# Nanobody substitutions against peptidyl-prolyl cis-trans isomerase C

The target is peptidyl-prolyl cis-trans isomerase C: MFGWNKKKKTASARHILVSDREQCEALKAVIEAGADFAEVAKQHSTCPSGKNGGDLGSFRERQMVKEFNDVVFSAELHKVHGPVKTQFGYHLIEITERSTDK

The starting nanobody, numbered sequentially like the target: QVKLEESGGGLVQAGGSLRLSCAASERTDDIAAMAWFRQAPGAEREFVAVIAWIGGSTYYADSVKGRFTISRDNAKVTVYLQMNNLKREDTAVYFCAVALGYSPYRRASDYDYWGQGTQVTVSS

Every structure and binding outcome here is a computed prediction, and none has been measured.

## 1. Gly55 to Leu

Does Gly55 to Leu, in the binder's CDR2, weaken binding?

No, it is predicted to strengthen it. Glycine only grazes the target's Cys47, Pro48, Ser49 and Leu56, whereas leucine settles among target residues Leu56, Met64, Phe68, Phe88 and His91. Burying a nonpolar side chain in this largely hydrophobic pocket probably explains the gain. This variant becomes the parent sequence.

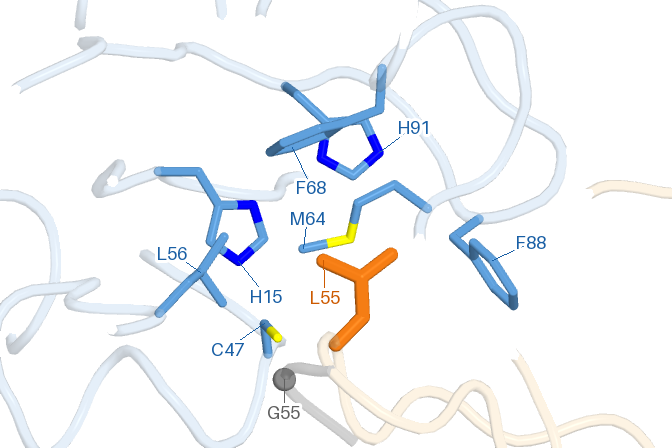
Gly55 to Leu, with the old residue in gray, the new one in orange, and target residues including Leu56, Met64, Phe88 and His91 in blue. Only one of the repeated predictions is pictured each time, with dashes for its possible hydrogen bonds; a bond that most other predictions lack is treated as absent in the text.

## 2. Ile31 to Asn

What's the verdict on Ile31 to Asn, in CDR1?

Unfavourable, with weaker predicted binding. The backbone of Ile31 hydrogen-bonds to the target's Gln63, while the variant cannot be placed reliably on the target. Asparagine has the same backbone atoms, so the isoleucine side chain may matter indirectly, by shaping the loop. Ile31 stays.

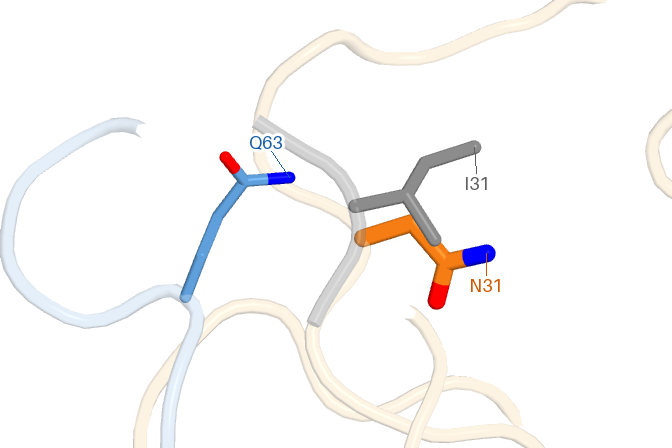
Ile31 to Asn, shown with the target's Gln63.

## 3. Gly101 to Leu

How does Gly101 to Leu, in CDR3, change affinity for the target?

It is predicted to lower it. Glycine only brushes the target's Arg62. Leucine rests against that arginine, and the binder's Tyr102 gains a backbone-to-backbone hydrogen bond with it too. These added contacts do not explain the loss, though the loop may need glycine's flexibility. The parent sequence keeps Gly101.

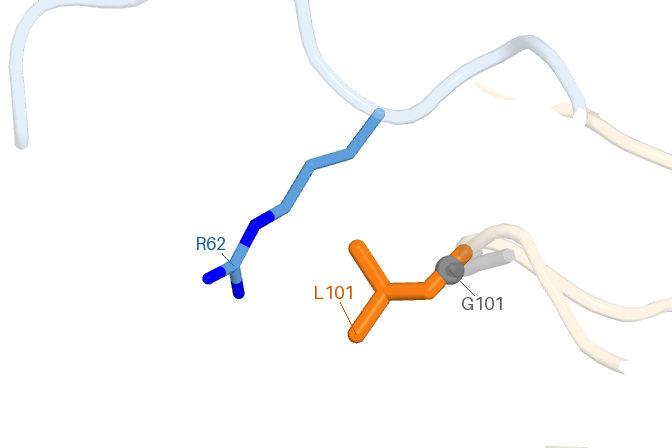
Gly101 to Leu, shown with the target's Arg62.

## 4. Ile54 to Trp

If Ile54 to Trp were adopted in CDR2, would it be worth keeping?

No, predicted binding declines with it. Ile54 nestles among the target's Leu56, Phe59, Gln63 and Met64, but with tryptophan no dependable binding arrangement emerges. The site is mostly nonpolar, so the likely problem is shape: the broad, rigid indole may not fit where isoleucine does.

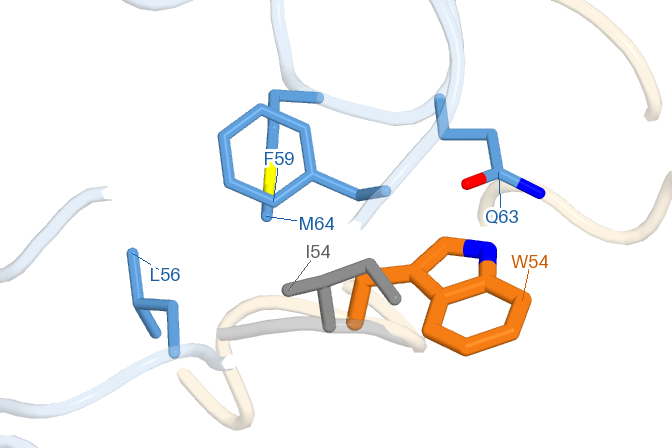
Ile54 to Trp, shown with the target's Leu56, Phe59, Gln63 and Met64.

## 5. Ala32 to Gln

What does Ala32 to Gln, in CDR1, do to binding?

It erodes predicted binding severely. Alanine's methyl group lies against the target's Gln63, and the glutamine variant has no trustworthy position on the target. A longer, polar side chain plausibly crowds this close approach between the binder and the target's loop. Ala32 is retained.

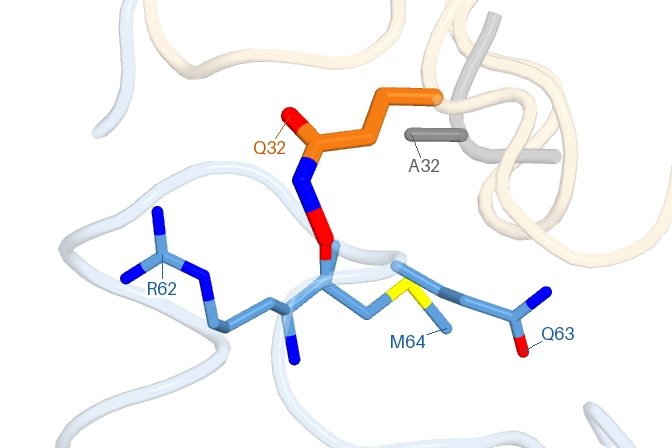
Ala32 to Gln, shown with the target's Arg62, Gln63 and Met64.

## 6. Asp30 to Gly

Does Asp30 to Gly, in CDR1, weaken binding?

Yes, it is predicted to. In the parent sequence, Asp30 forms salt bridges with the target's Lys8 and Arg60. Glycine has no charge to offer and makes only glancing contact with the target's Arg60 and Gln63. Losing the charge pairing is the likely cost, so the aspartate stays.

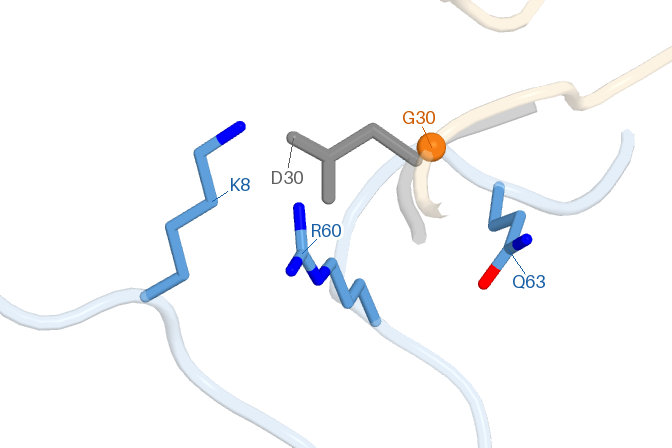
Asp30 to Gly, shown with the target's Lys8, Arg60 and Gln63.

## 7. Tyr102 to Leu

What's the verdict on Tyr102 to Leu, in CDR3?

Unfavourable: modelled binding weakens. The tyrosine spreads across the target's Arg62, Met64 and Val65, in a loop, and reaches Lys66 and Asn69 in the adjoining helix. With leucine, the binder's placement becomes uncertain. A shorter aliphatic side chain probably cannot cover this surface as the ring does, and Tyr102 remains.

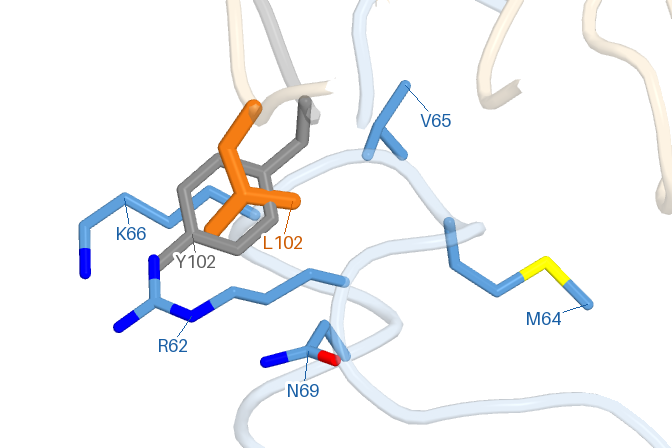
Tyr102 to Leu, shown with the target's Arg62, Met64, Val65, Lys66 and Asn69.

## 8. Ile54 to Phe

How does Ile54 to Phe, in CDR2, change affinity for the target?

It is predicted to lower it sharply. Isoleucine fits against the target's Leu56, Phe59, Gln63 and Met64, while the phenylalanine variant yields no convincing complex. Phenylalanine is smaller than tryptophan yet fares worse, so bulk alone is an incomplete explanation. A flat ring may simply be the wrong shape here, and Ile54 stays.

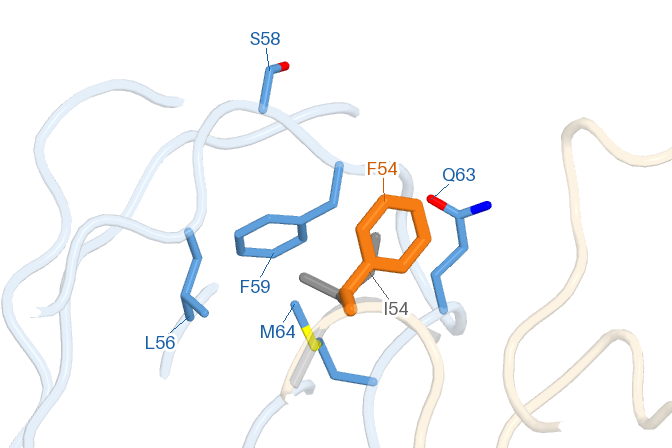
Ile54 to Phe, shown with the target's Leu56, Phe59, Gln63 and Met64.

## 9. Tyr59 to Ile

If Tyr59 to Ile were adopted in CDR2, would it be worth keeping?

Yes, predicted binding improves with it. Although Tyr59 touches the target's Phe88 in the starting design, it makes no consistent contact in the parent sequence. Isoleucine leans against the target's Gln87 and Phe88, suggesting that a compact, branched side chain sits more easily beside this loop. The substitution joins Leu55 in the parent sequence.

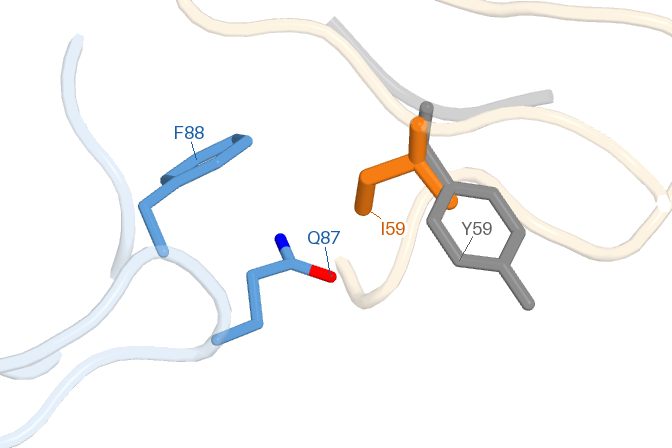
Tyr59 to Ile, shown with the target's Gln87 and Phe88.

## 10. Ile59 to Phe

Briefly, what does Ile59 to Phe, at the same CDR2 position, do to binding?

It reduces predicted binding. Isoleucine's contacts with the target's Gln87 and Phe88 disappear, and phenylalanine finds no lasting partner. Since it behaves like tyrosine without having a hydroxyl, the aromatic ring itself appears poorly suited to this position. Ile59 is kept.

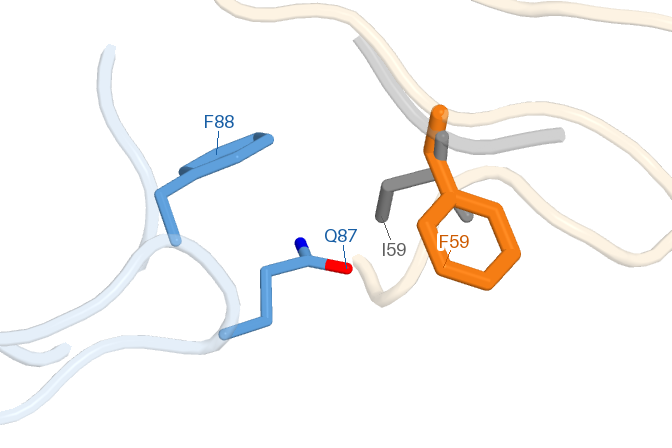
Ile59 to Phe, shown with the target's Gln87 and Phe88.

## 11. Gly56 to Arg

Does Gly56 to Arg, in CDR2, weaken binding?

No, predicted binding looks about the same. Glycine skims the target's Pro48, in a helix, and arginine makes fuller contact with it but forms no salt bridge. The position seems to have room for a long side chain without rewarding this one. The parent sequence keeps Gly56.

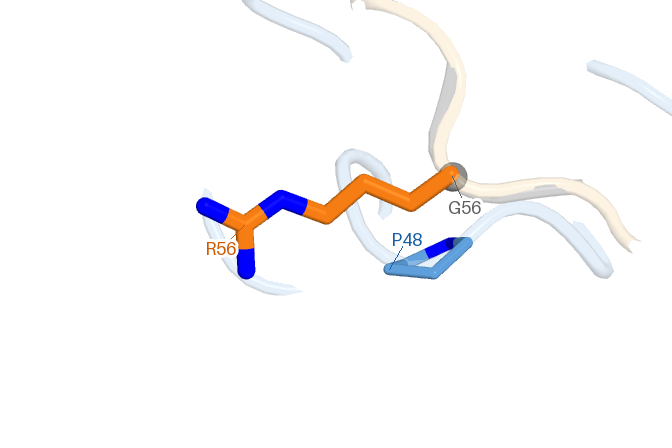
Gly56 to Arg, shown with the target's Pro48.

## 12. Gly101 to Leu

What's the verdict on Gly101 to Leu in CDR3, now that the parent sequence carries Ile59?

Unfavourable again, with weaker predicted binding. Leucine once more turns a faint touch on the target's Arg62 into firmer contact, which leaves the decline unexplained. Seeing it in both backgrounds supports the idea that the loop needs glycine's small size or backbone freedom. Gly101 stays.

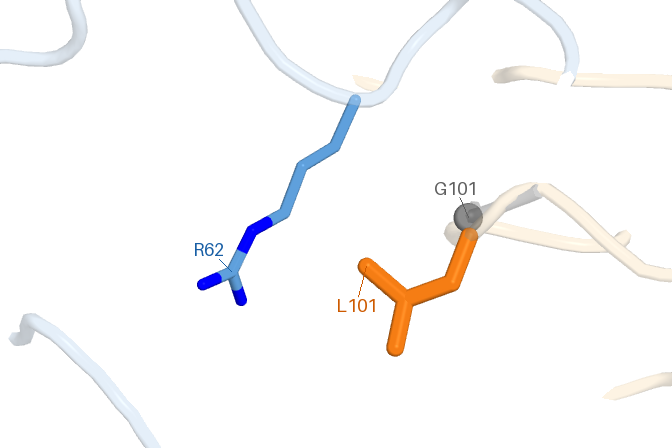
Gly101 to Leu, shown with the target's Arg62.

## 13. Ser57 to Gly

How does Ser57 to Gly, in CDR2, change affinity for the target?

It is expected to lower it. Serine sits against the target's Phe88, which glycine hardly reaches. The binder's Leu55 picks up contact with the target's His91 relative to the parent sequence, but this apparently does not compensate. Position 57 seems to benefit from a side chain that meets the ring, so the substitution is dropped.

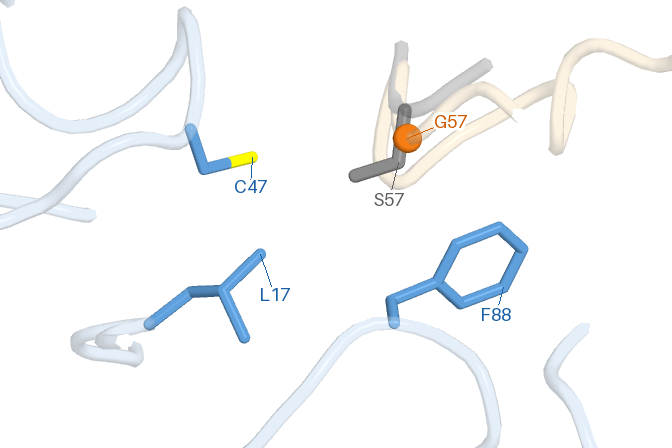
Ser57 to Gly, shown with the target's Leu17, Cys47 and Phe88.

## 14. Tyr105 to Leu

If Tyr105 to Leu were adopted in CDR3, would it be worth keeping?

No, computed binding declines with it. In the parent sequence, Tyr105 only lightly touches the target's Gln63, Val65 and Gln87, and leucine keeps similarly faint contact with Val65 and Gln87. So small a difference does little to explain the result. The tyrosine may help support the binder's own loop.

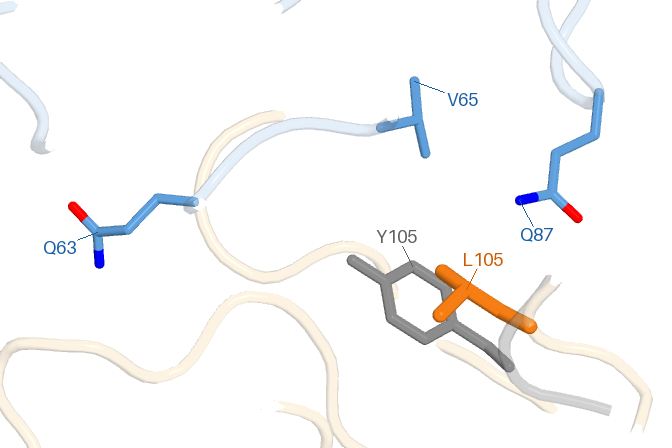
Tyr105 to Leu, shown with the target's Gln63, Val65 and Gln87.

## 15. Tyr102 to Leu

In short, what does Tyr102 to Leu, in CDR3, do to binding with Ile59 in place?

It cuts predicted binding drastically. Tyrosine contacts the target's Arg62, Met64, Val65, Lys66 and Asn69, and its backbone hydrogen-bonds to that of Arg62. Leucine still meets Arg62, Val65 and Lys66, but loses Met64, Asn69 and the hydrogen bond. The ring probably both covers the surface and holds the backbone in position, and it is retained.

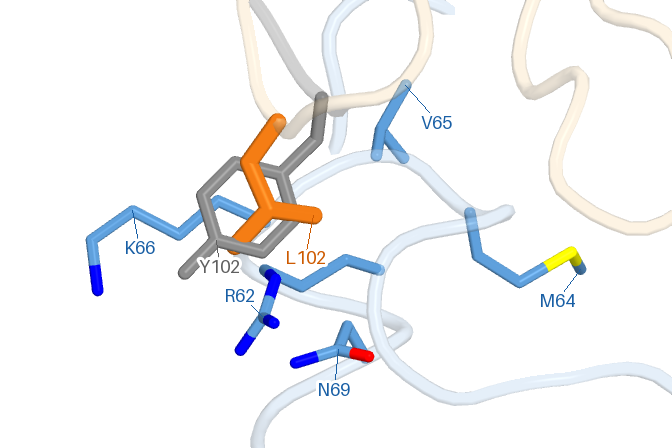
Tyr102 to Leu, shown with the target's Arg62, Met64, Val65, Lys66 and Asn69.

## 16. Ser57 to Leu

Does Ser57 to Leu, in CDR2, weaken binding?

No, the prediction is that it strengthens it. Serine reaches only the target's Phe88, while leucine also engages the target's Leu17, Cys47 and Pro48. The binder's Ile54 loses contact with the target's Leu56, but the wider hydrophobic coverage seems to outweigh that. The progression from glycine through serine to leucine suggests a nonpolar space worth filling. Leu57 enters the parent sequence.

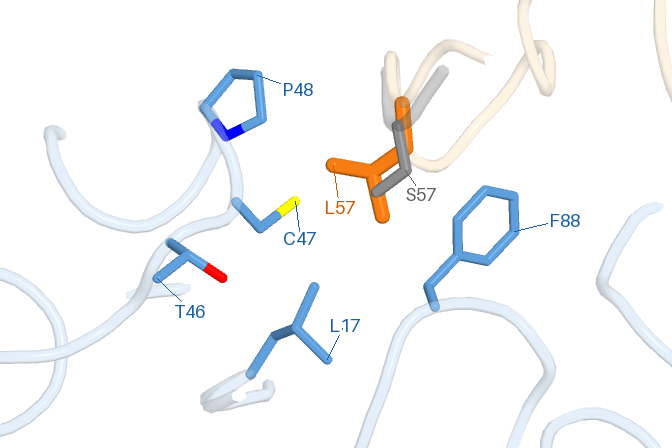
Ser57 to Leu, shown with the target's Leu17, Cys47, Pro48 and Phe88.

## 17. Ile31 to Phe

What's the verdict on Ile31 to Phe, in CDR1?

Unfavourable, as predicted binding falls. Both residues make the backbone hydrogen bond to the target's Gln63, so the contacts offer no explanation. Polar asparagine and aromatic phenylalanine both fall short, hinting that isoleucine's branched, nonpolar shape helps organize the loop. Ile31 remains.

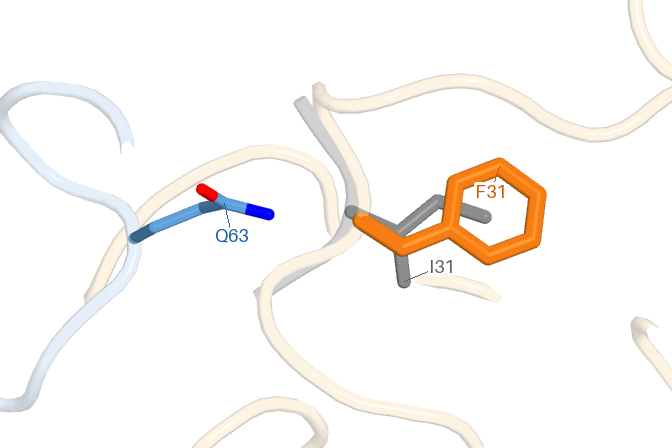
Ile31 to Phe, shown with the target's Gln63.

## 18. Asp29 to Glu

How does Asp29 to Glu, in CDR1, change affinity for the target?

It is predicted to leave it essentially unchanged. Both residues lie against the target's Arg60 and hydrogen-bond to its Gln63 through their backbone, but only aspartate forms a salt bridge with Arg60. That bridge appears dispensable, perhaps because glutamate keeps a negative charge nearby. The parent sequence keeps Asp29.

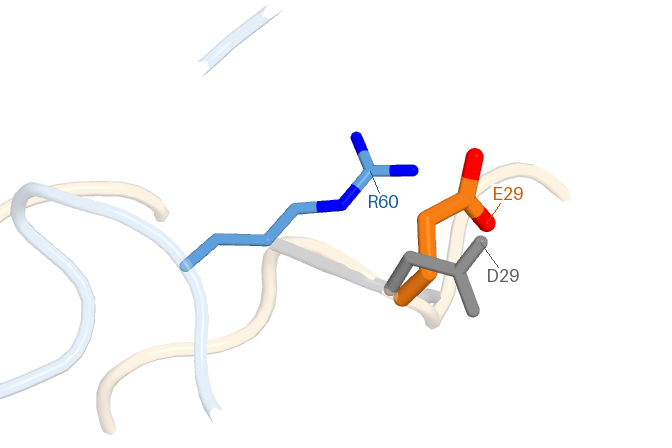
Asp29 to Glu, shown with the target's Arg60.

## 19. Ile54 to Thr

If Ile54 to Thr were adopted in CDR2, would it be worth keeping?

No, predicted binding drops steeply. Isoleucine contacts the target's Phe59, Gln63 and Met64, whereas threonine no longer reaches Gln63. Threonine is similarly branched but smaller, and puts a hydroxyl beside nonpolar neighbours. Together with the aromatic variants, this suggests a site that is selective for both shape and hydrophobicity. Ile54 stays.

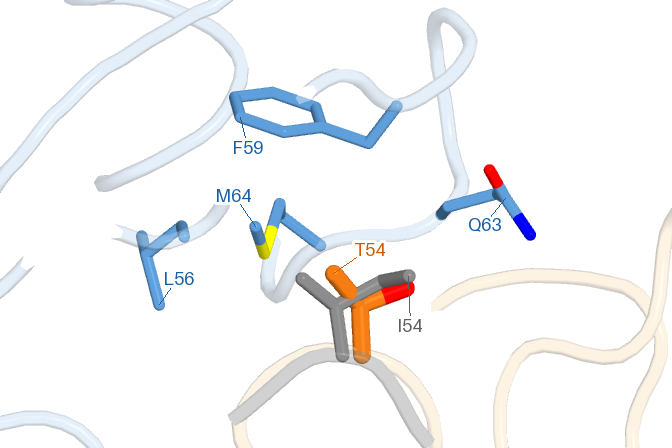
Ile54 to Thr, shown with the target's Leu56, Phe59, Gln63 and Met64.

## The resulting design

The best design overall combines Gly55 to Leu, Tyr59 to Ile and Ser57 to Leu, all in CDR2. Its predicted binding is far better than that of the starting nanobody, although its interface is modelled with only moderate confidence.

Its sequence is: QVKLEESGGGLVQAGGSLRLSCAASERTDDIAAMAWFRQAPGAEREFVAVIAWILGLTIYADSVKGRFTISRDNAKVTVYLQMNNLKREDTAVYFCAVALGYSPYRRASDYDYWGQGTQVTVSS

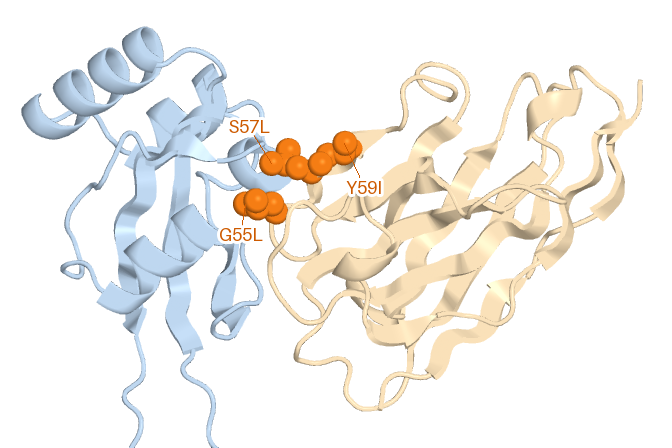
The whole final complex, with the target in pale blue, the binder in pale orange and the side chains that differ from the start as orange spheres.

## What this target wants from a binder

The predictions favour medium-sized aliphatic side chains along CDR2. Ile54 fits against the target's Phe59, Gln63 and Met64, and Leu55 against its Leu56, Met64 and Phe88. Leu57 covers the target's Leu17, Cys47, Pro48 and Phe88, while Ala52 and Ile59 also border that phenylalanine.

In CDR1, they favour an acidic residue at position 30 to pair with the target's Arg60, along with isoleucine at 31 and a small alanine at 32 beside the target's Gln63. In CDR3, they favour glycine at 101 and tyrosine at both 102 and 105, with Tyr102 spanning the target surface from Arg62 to Asn69. Arginine at binder position 56 and glutamate at 29 are tolerated without benefit.

The models argue against aromatic rings at binder positions 31, 54 and 59, polar replacements at 31, 32 and 54, glycine at 30 or 57, and leucine at 101, 102 or 105. Added contact alone does not ensure better predicted binding: the gains come where a well-fitting aliphatic side chain meets the hydrophobic surface around the target's Phe88.